The target is a putative amidase domain-containing protein from Eubacteriales.

Target sequence: MKNSGFYIMEYNREKAVEYAAKWAFSRNPQYYNFDKLGGDCTNFVSQVIFAGGGVMNYTPVYGWYYLSAQKRTASWTGVNYLYNFLTSNKGSGPFAEQVDAKDIKPGDIIQLSFGGAPNYNHSLVVVKVGLKSSAENIYIAAHTEDRFDYPLTNYSWSDIRYLHICGIRKNL

Starting nanobody, numbered sequentially rather than by an antibody scheme: QLQLVESGGGLVQAGGSMRLSCAASGSVIFRYSGWHRQAPGKQRELVAAIYSGKTVYDDSVKGRFTISRDNTKNTVYLQMNSLKVEDTAVYYCARQSNSRDGRPYWGQGTQVTVSS

This is the structural model for those sequences.
């Protein structure tokens, strides 16, 4: 009966998408606006994940949390840092795996590289997926350029990665 | 080019009702339509939005405000009931078209003043 002091909660994709719809064309004043400091895309995506999951990881340096602009992890606002956190997190909070486009669901994350891997530049949240399992049927929300229900294929990219949020770990 | 024409603002007593309208020129199809407001000294905040047959509301207006859309008139509405003094703000319509650009278009804003 040993599950290491965590249980896995379901990621609430409906709440995640609702948050994205609420804030896609504005900025939540509980968070700093990074538009003029390299962009707000990953900060927005982190907020969406938190709205669907409700659990941060307070591990210093390598966790995923936001307390203030000055007290946040690099993973909260950085494209590659978010990827590294989500795909390696064995502790509290959200965890993800890289998947193909066909396995993406609303509330999941997409990251784009405009100059080629491994330098990813943009974080997107999925808000709608059509009936066919392909990139042509994926619609996103994003900050920097404010987008909601925006076709993924309107972007041009050199490389793309799809992150499926598997669940949320919470301490017992 | 594309223009959003807002109407319906003005002065109303607390407890009263008011309906805002936002009509778009031409036959552009919108995927998103929403209302934002900005009170003096505050940041612009979402009030309500309608997209893909769904609606979202700020918690402060749930149960009092209703967003709706009439696609035949290319118009989005905000019905505001049980108005409170804290609803006083400039209300802006924001709508996102199907264009490749994808950015929202914003109206000029209409003042709503709720007196006690």
């Amino acid at each position: 009966m040993k599950n290491s002091g965590f249980y896995i909660m379901e990621y609430n994709r409906e709440k995640a998408v609702e948050y994205a719809a609420k804030w896609a064309f504005s900025r939540n004043p509980q968070y700093y606006n990074f538009d003029k400091l390299g962009g707000d895309c990953t900060n927005f995506v982190s907020q969406v994940i938190f709205a669907g999951g409700g659990v941060m990881n307070y591990t210093p340096v390598y966790g995923w949390y936001y307390l203030s602009a000055q007290k946040r992890t690099a993973s909260w606002t950085g494209v590659n840092y978010l990827y590294n956190f989500l795909t390696s997190n064995k502790g509290s909070g959200p965890f993800a795996e890289q998947v193909d486009a066909k396995d993406i669901k609303p509330g999941d994350i997409i990251q784009l590289s405009f100059g080629g891997a491994p330098n990813y530049n943009h974080s997107l949240v999925v808000v709608k997926v059509g009936l066919k399992s392909s990139a042509e049927n994926i619609y996103i929300a994003a900050h920097t350029e404010d987008r909601f229900d925006y076709p993924l294929t309107n972007y041009s990219w050199s490389d793309i990665r799809y992150l499926h949020i598997c669940g949320i770990r919470k301490n017992l | 080019q594309l223009q959003l024409v807002e109407s319906g603002g003005g002065l109303v007593q607390a407890g009263g009702s008011m309906r805002l309208s936002c009509a778009a020129s031409g036959s552009v199809i919108f995927r998103y339509s929403g209302w934002h407001r900005q009170a003096p000294g505050k940041q612009r905040e979402l009030v309500a939005a309608i997209y893909s047959g769904k609606t979202v509301y700020d918690d402060s207006v749930k149960g009092r405000f209703t967003i709706s859309r009439d696609n035949t008139k290319n118009t989005v509405y905000l019905q505001m009931n049980s108005l409170k003094v804290e609803d006083t703000a400039v209300y802006y319509c924001a709508r996102q078209s199907n264009s490749r650009d994808g950015r929202p278009y914003w109206g000029q804003g209409t003042q709503v003043t709720v007196s006690s």

All the complexes here are computer models, and the outcomes drawn from them are predictions, not measurements.

## Round 1: S52R, D101V, G102I

With S52R in CDR2 and D101V and G102I in CDR3, the design ranks lower than the start, which stays the running best. Arg52 reaches much further than serine, lying against target Lys128 and Tyr139 and forming a salt bridge with Asp149. A backbone hydrogen bond to target Arg147 shifts from binder position 101 to 102. These contacts look reasonable and don't explain the drop.

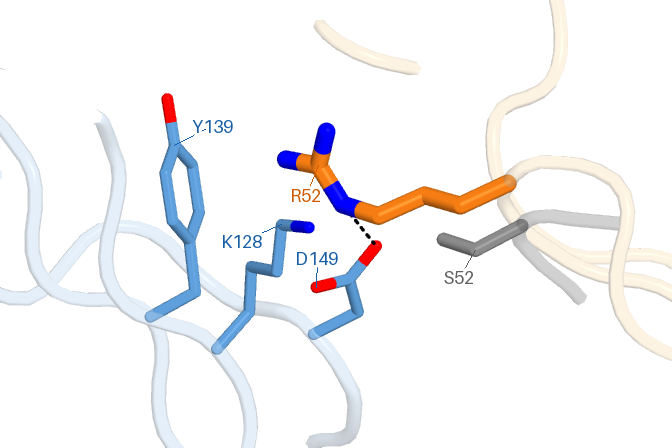
S52R, with the old side chain gray, the new one orange, and target Lys128, Tyr139 and Asp149 blue. Only one of the repeated predictions is pictured each time, with dashes for its possible hydrogen bonds; only those that persist from model to model count as bonds in the text.

## Round 2: Y51W, N98V, R100K

Together, Y51W in CDR2 and N98V and R100K in CDR3 are predicted to stabilize the complex, giving a new running best. Trp51 covers target Ala21 and Phe148 as tyrosine did, but offers this nonpolar patch a larger ring. Where Arg100 only grazed the target, Lys100 makes a backbone hydrogen bond to Tyr150 and rests against Asn154. Position 98 has no lasting contact either way, while binder Ser52 gains a hydrogen bond to target Lys128.

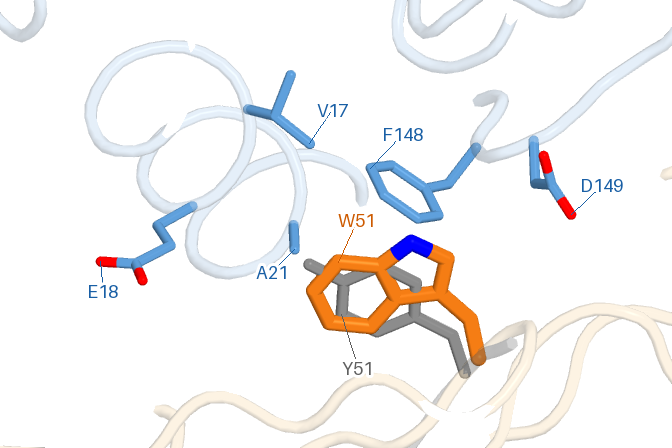
Y51W beside target Glu18, Ala21 and Phe148.

## Round 3: W51F, K100D, P104L

W51F in CDR2, combined with K100D and P104L in CDR3, scores far below the running best. The binder can no longer be placed reliably, so there are no new contacts to read. All three original residues touched the target, including Pro104 on target Phe25, and any of the substitutions could be responsible.

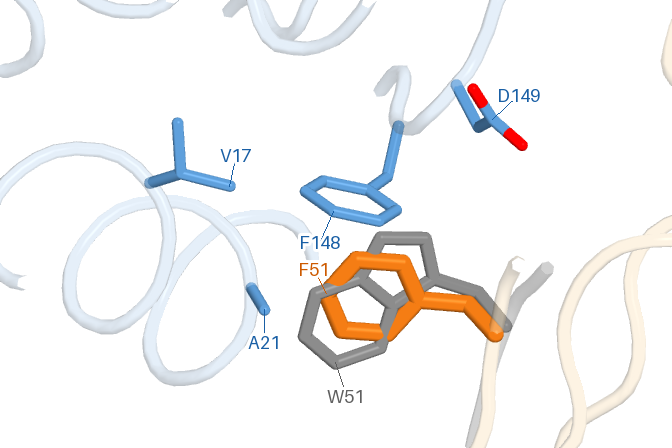
W51F with target Val17, Ala21, Phe148 and Asp149.

## Round 4: P104A

P104A leaves the modelled interaction about the same and is not kept. Alanine sits against target Phe25 just as proline does, which suggests that a small nonpolar side chain is enough at this point in CDR3.

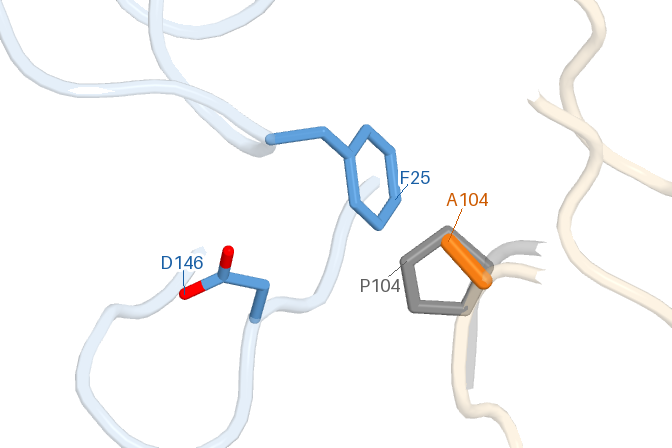
P104A next to target Phe25 and Asp146.

## Round 5: Q96S

Q96S, early in CDR3, ranks higher and joins the running best. Gln96 touched target Phe25 and hydrogen-bonded to the backbone of Phe148, whereas serine keeps only the Phe25 contact. Giving up a hydrogen bond is no obvious advantage, so perhaps the shorter side chain fits more easily beside the ring.

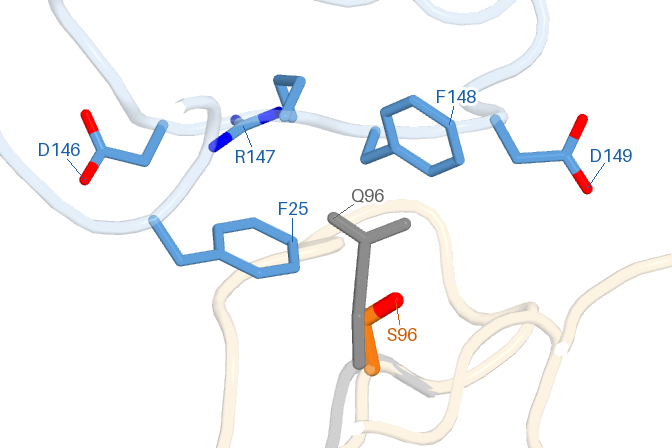
Q96S among target Phe25, Arg147 and Phe148.

## Round 6: R31M, S52H, P104M

The ranking falls sharply with R31M, S52H and P104M, one in each CDR. Beforehand, binder Ser52 hydrogen-bonds to target Lys128 and Asp149, and binder Arg31 lies against Asp149, close to the like charge of Lys128. Methionine would remove that repulsion, but histidine may be too bulky for serine's place. No dependable binding mode emerges to check either idea.

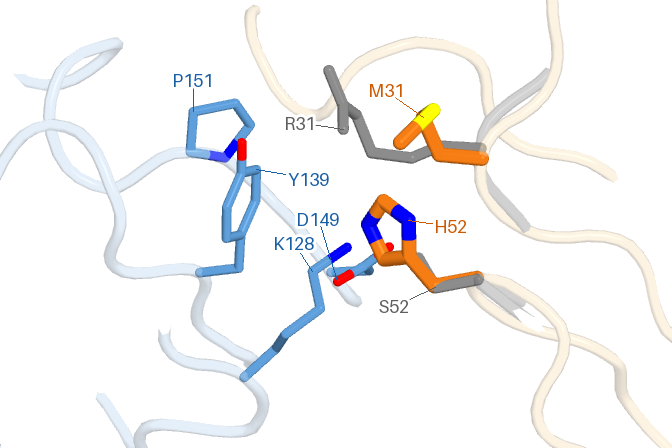
R31M and S52H overlaid on the earlier design's pose, near target Lys128, Tyr139 and Asp149.

## Round 7: S96Q, K100R, P104A

The modelled interaction gets weaker when two CDR3 reversions, S96Q and K100R, accompany P104A. Gln96 recovers its hydrogen bond to the target's Phe148 backbone, and Arg100 and Ala104 retain their predecessors' contacts, so the contacts reveal little. Since P104A alone was neutral and Q96S helped, the reversions are the likelier cause.

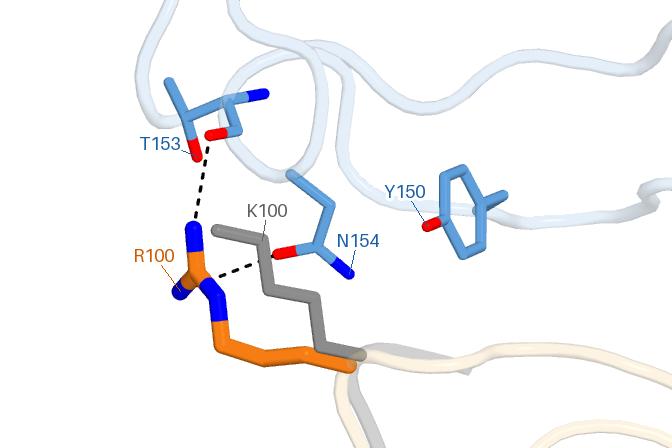
K100R alongside target Tyr150, Thr153 and Asn154.

## Round 8: V56Y, K100D, R103S

V56Y in CDR2, with K100D and R103S in CDR3, is predicted to destabilize the complex greatly. The binder's placement becomes uncertain. Tyrosine might crowd the target helix where Val56 met Glu18, and Asp100 reverses a charge at the interface. K100D also featured in round 3's large drop, though neither round isolates it.

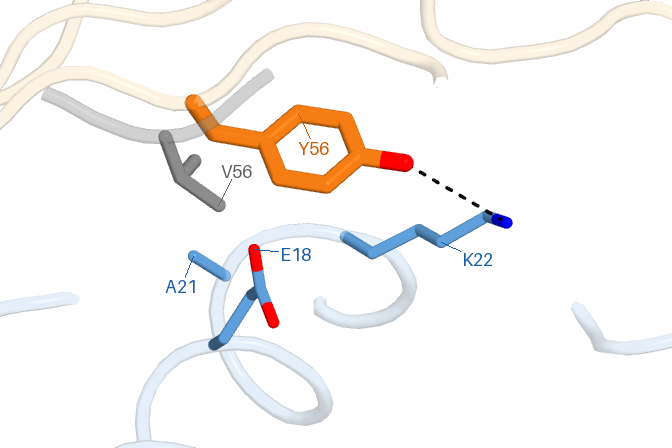
V56Y by target Glu18, Ala21 and Lys22.

## Round 9: D101G

D101G in CDR3 scores level with the running best and is not adopted. Glycine preserves the hydrogen bond to target Arg147, which uses the binder's backbone and needs no side chain. Elsewhere, gains and losses may cancel: binder Tyr32 and Val98 pick up contacts with target Ala21 and Pro151, while Lys100 lets go of target Tyr150 and Asn154.

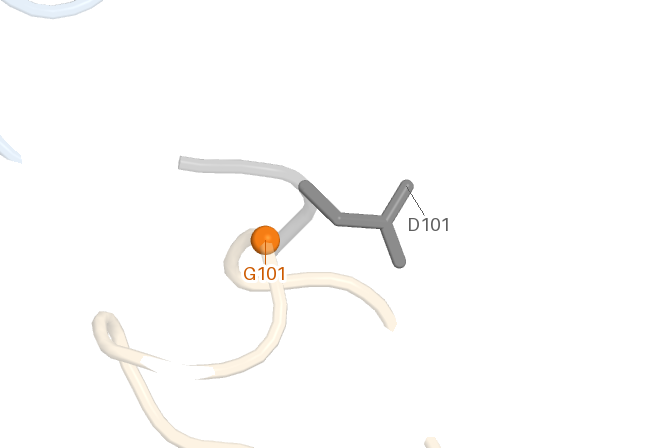
D101G, with no target residue near enough to draw.

## Round 10: Y32H, W51Y, S96D

A variant carrying Y32H in CDR1, W51Y in CDR2 and S96D in CDR3 ranks far lower. It yields no trustworthy arrangement of the two chains. The original residues together cover target Ala21, Phe25 and Phe148, so smaller, more polar rings and a new carboxylate plausibly make a poor match for that hydrophobic surface.

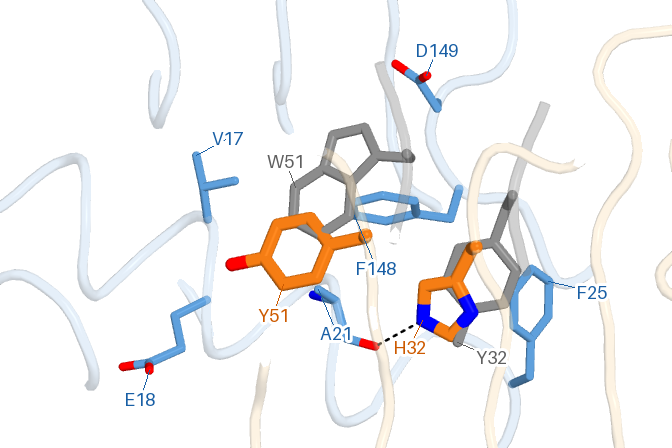
W51Y and Y32H around target Ala21, Phe25 and Phe148.

## Round 11: S52A

S52A alone makes the modelled interaction much weaker. Alanine still touches target Lys128, but it lacks the hydroxyl that hydrogen-bonded to Lys128 and Asp149. The likely cost is leaving those charged groups without a polar partner in CDR2, and a new contact between binder Trp106 and target Phe25 does not make up for it.

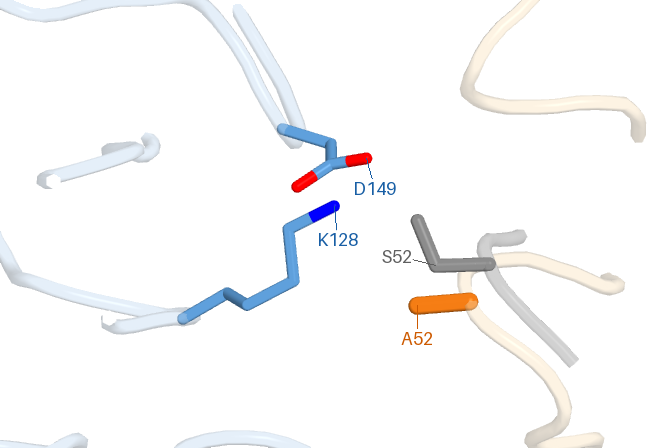
S52A facing target Lys128 and Asp149.

## Round 12: V56N

With V56N in CDR2, the design scores below the running best. Valine leaned on target Glu18, while asparagine hydrogen-bonds to that residue's backbone. An amide has to shed water to make such a bond, so nonpolar contact may be worth more along this helix.

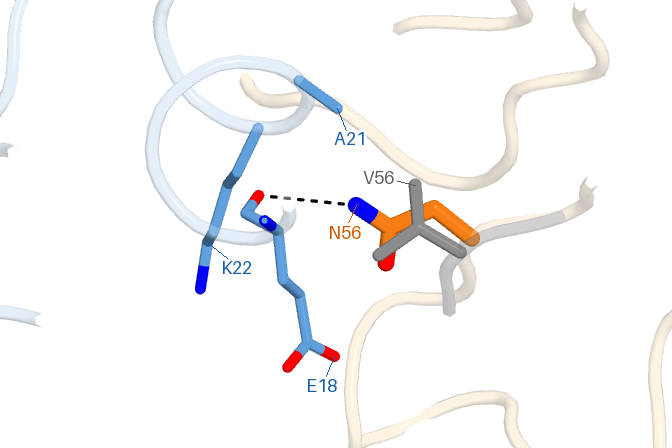
V56N near target Glu18, Ala21 and Lys22.

## Round 13: K100R

On its own, K100R is predicted to destabilize the complex. The charge is unchanged, yet this CDR3 position loses its backbone hydrogen bond to target Tyr150 and its contact with Asn154. Lysine seems easier to accommodate than arginine's broad guanidinium group. However, Arg100 kept both contacts in round 7, so their loss may be only part of the reason.

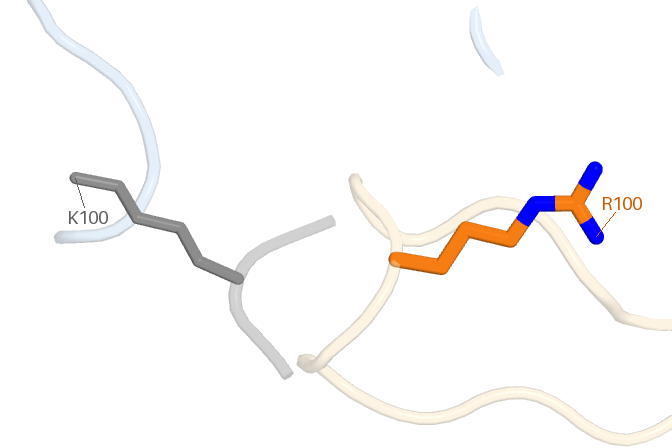
K100R, with the old binder overlaid on the new pose and no target residue close enough to show.

## Round 14: W51F, K100R, G102S

Combining W51F in CDR2 with K100R and G102S in CDR3 puts the design far below the running best. Phe51 still meets target Ala21 and Phe148 and adds Val17, but Arg100 only brushes the surface. Ser102 takes over Asp101's backbone bond to target Arg147, and Ser52 loses its bond to target Lys128. The drop exceeds that of K100R alone, suggesting that at least one of the other substitutions adds to it.

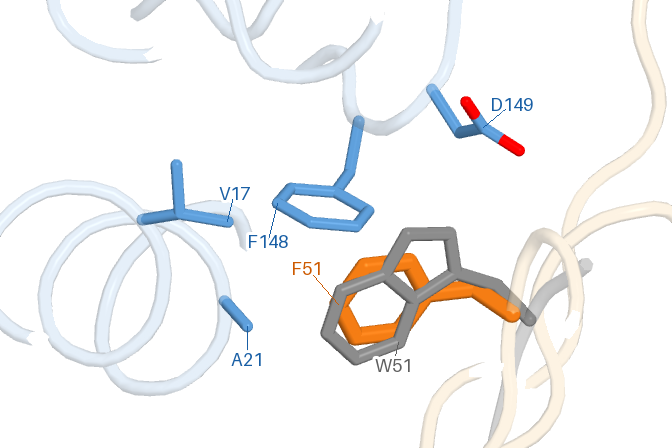
W51F against target Val17, Ala21 and Phe148.

## Round 15: R103G

The modelled interaction gets stronger with R103G, which is carried forward. Arg103 made only glancing contact with target Glu145 and Arg147, whereas Gly103 forms a backbone hydrogen bond to Arg147, replacing the one from Asp101. Binder Val98 also settles against target Pro151 and bonds through its backbone to Asn154. Removing a bulky positive group near a target arginine, or adding flexibility, may let CDR3 lie more comfortably.

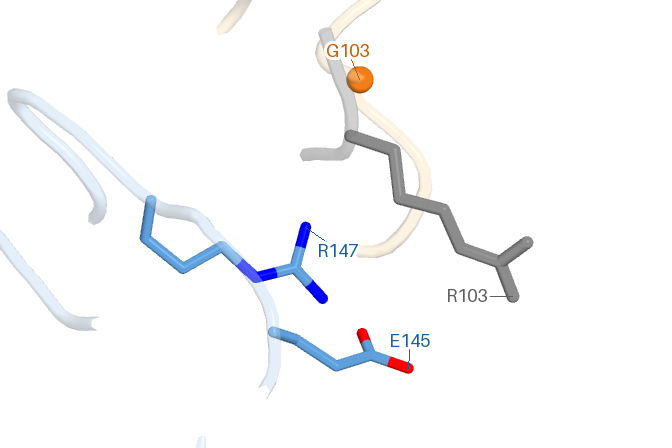
R103G beside target Glu145 and Arg147.

## Round 16: D101G

Tried on the new running best, D101G again ranks about the same and is left out. Asp101 has no persistent contact in this background. Gly101 gains a backbone hydrogen bond to target Tyr150 just as Lys100 loses its own, which looks like an even trade.

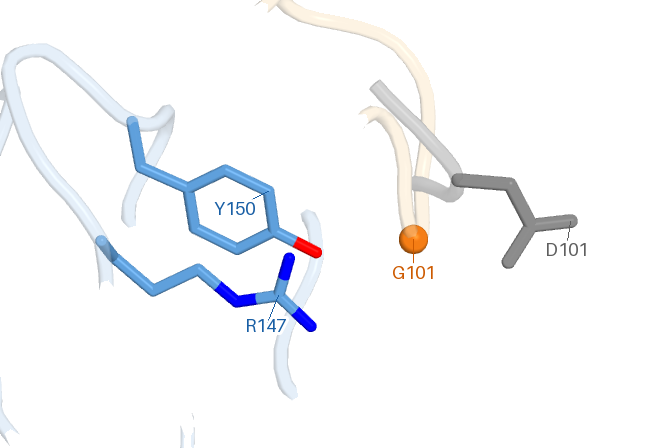
D101G with target Arg147 and Tyr150.

## Round 17: S33M, S99E, D101G

S33M in CDR1, with S99E and D101G in CDR3, scores above the running best and replaces it. Met33, like serine, has no regular target contact, and Glu99 remains at the fringe. Gly101 and Gly102 make backbone bonds to target Tyr150 and Arg147, and binder Tyr32 now touches target Ala21 and bonds to its backbone.

Meanwhile, Ser52 loses its bond to target Lys128, and binder Arg31 loses both its proximity to that lysine and a salt bridge with target Asp149. D101G alone was neutral, so the gain presumably involves at least one of the other substitutions, perhaps through loop shape.

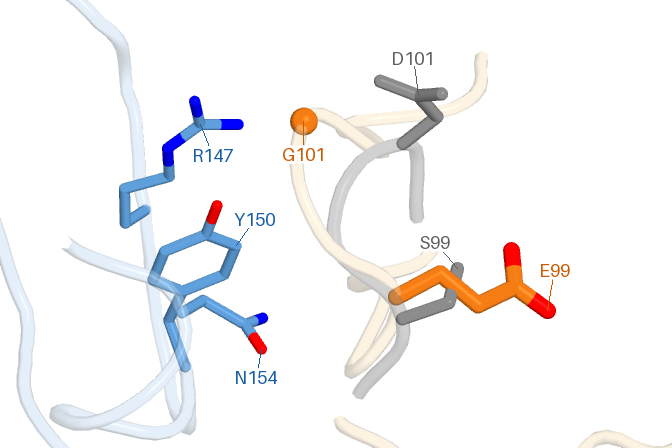
S99E and D101G near target Arg147, Tyr150 and Asn154.

## Round 18: Y32G

Y32G in CDR1 is predicted to destabilize the complex severely and is discarded. Tyr32 spanned target Ala21, Phe25 and Phe148 and hydrogen-bonded to the Ala21 backbone. With glycine, no convincing complex forms in the model, consistent with the tyrosine acting as an anchor.

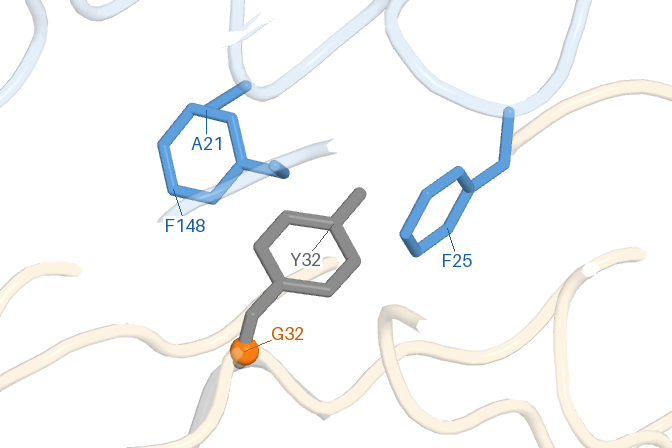
Y32G overlaid on the earlier design's pose, with target Ala21, Phe25 and Phe148.

## The overall best

The round 17 design is the overall best, ranking far higher than the start with a confidently predicted interface. It carries S33M, Y51W, Q96S, N98V, S99E, R100K, D101G and R103G.

Final sequence: QLQLVESGGGLVQAGGSMRLSCAASGSVIFRYMGWHRQAPGKQRELVAAIWSGKTVYDDSVKGRFTISRDNTKNTVYLQMNSLKVEDTAVYYCARSSVEKGGGPYWGQGTQVTVSS

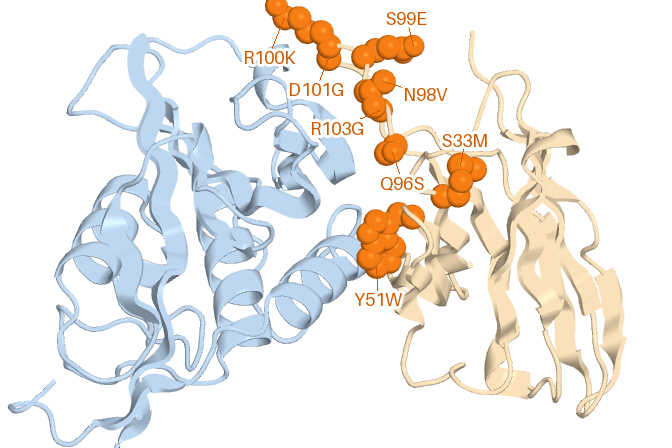
The whole final complex, with the target pale blue, the binder pale orange and side chains that differ from the start as orange spheres.

The predictions favor large aromatics over the target's Ala21, Phe25 and Phe148 patch. The evidence is direct for binder Tyr32, while Trp51 was only changed alongside other positions. Around target Phe25, compact residues fit: serine at binder position 96, and proline or alanine at 104. Along the target helix, nonpolar Val56 is preferred to asparagine. Binder Leu46 and Asp58 meet target Lys22, the latter through a salt bridge, though neither was varied.

In CDR3, the models favor lysine at 100 and a glycine-rich loop whose backbone bonds to target Arg147, Tyr150 and Asn154. They also favor the small, polar Ser52, even though its bond to target Lys128 is absent from the final model. The changes to avoid are stripping the ring from 32 or the hydroxyl from 52, putting an amide at 56 or 96, and placing arginine at 100 or 103.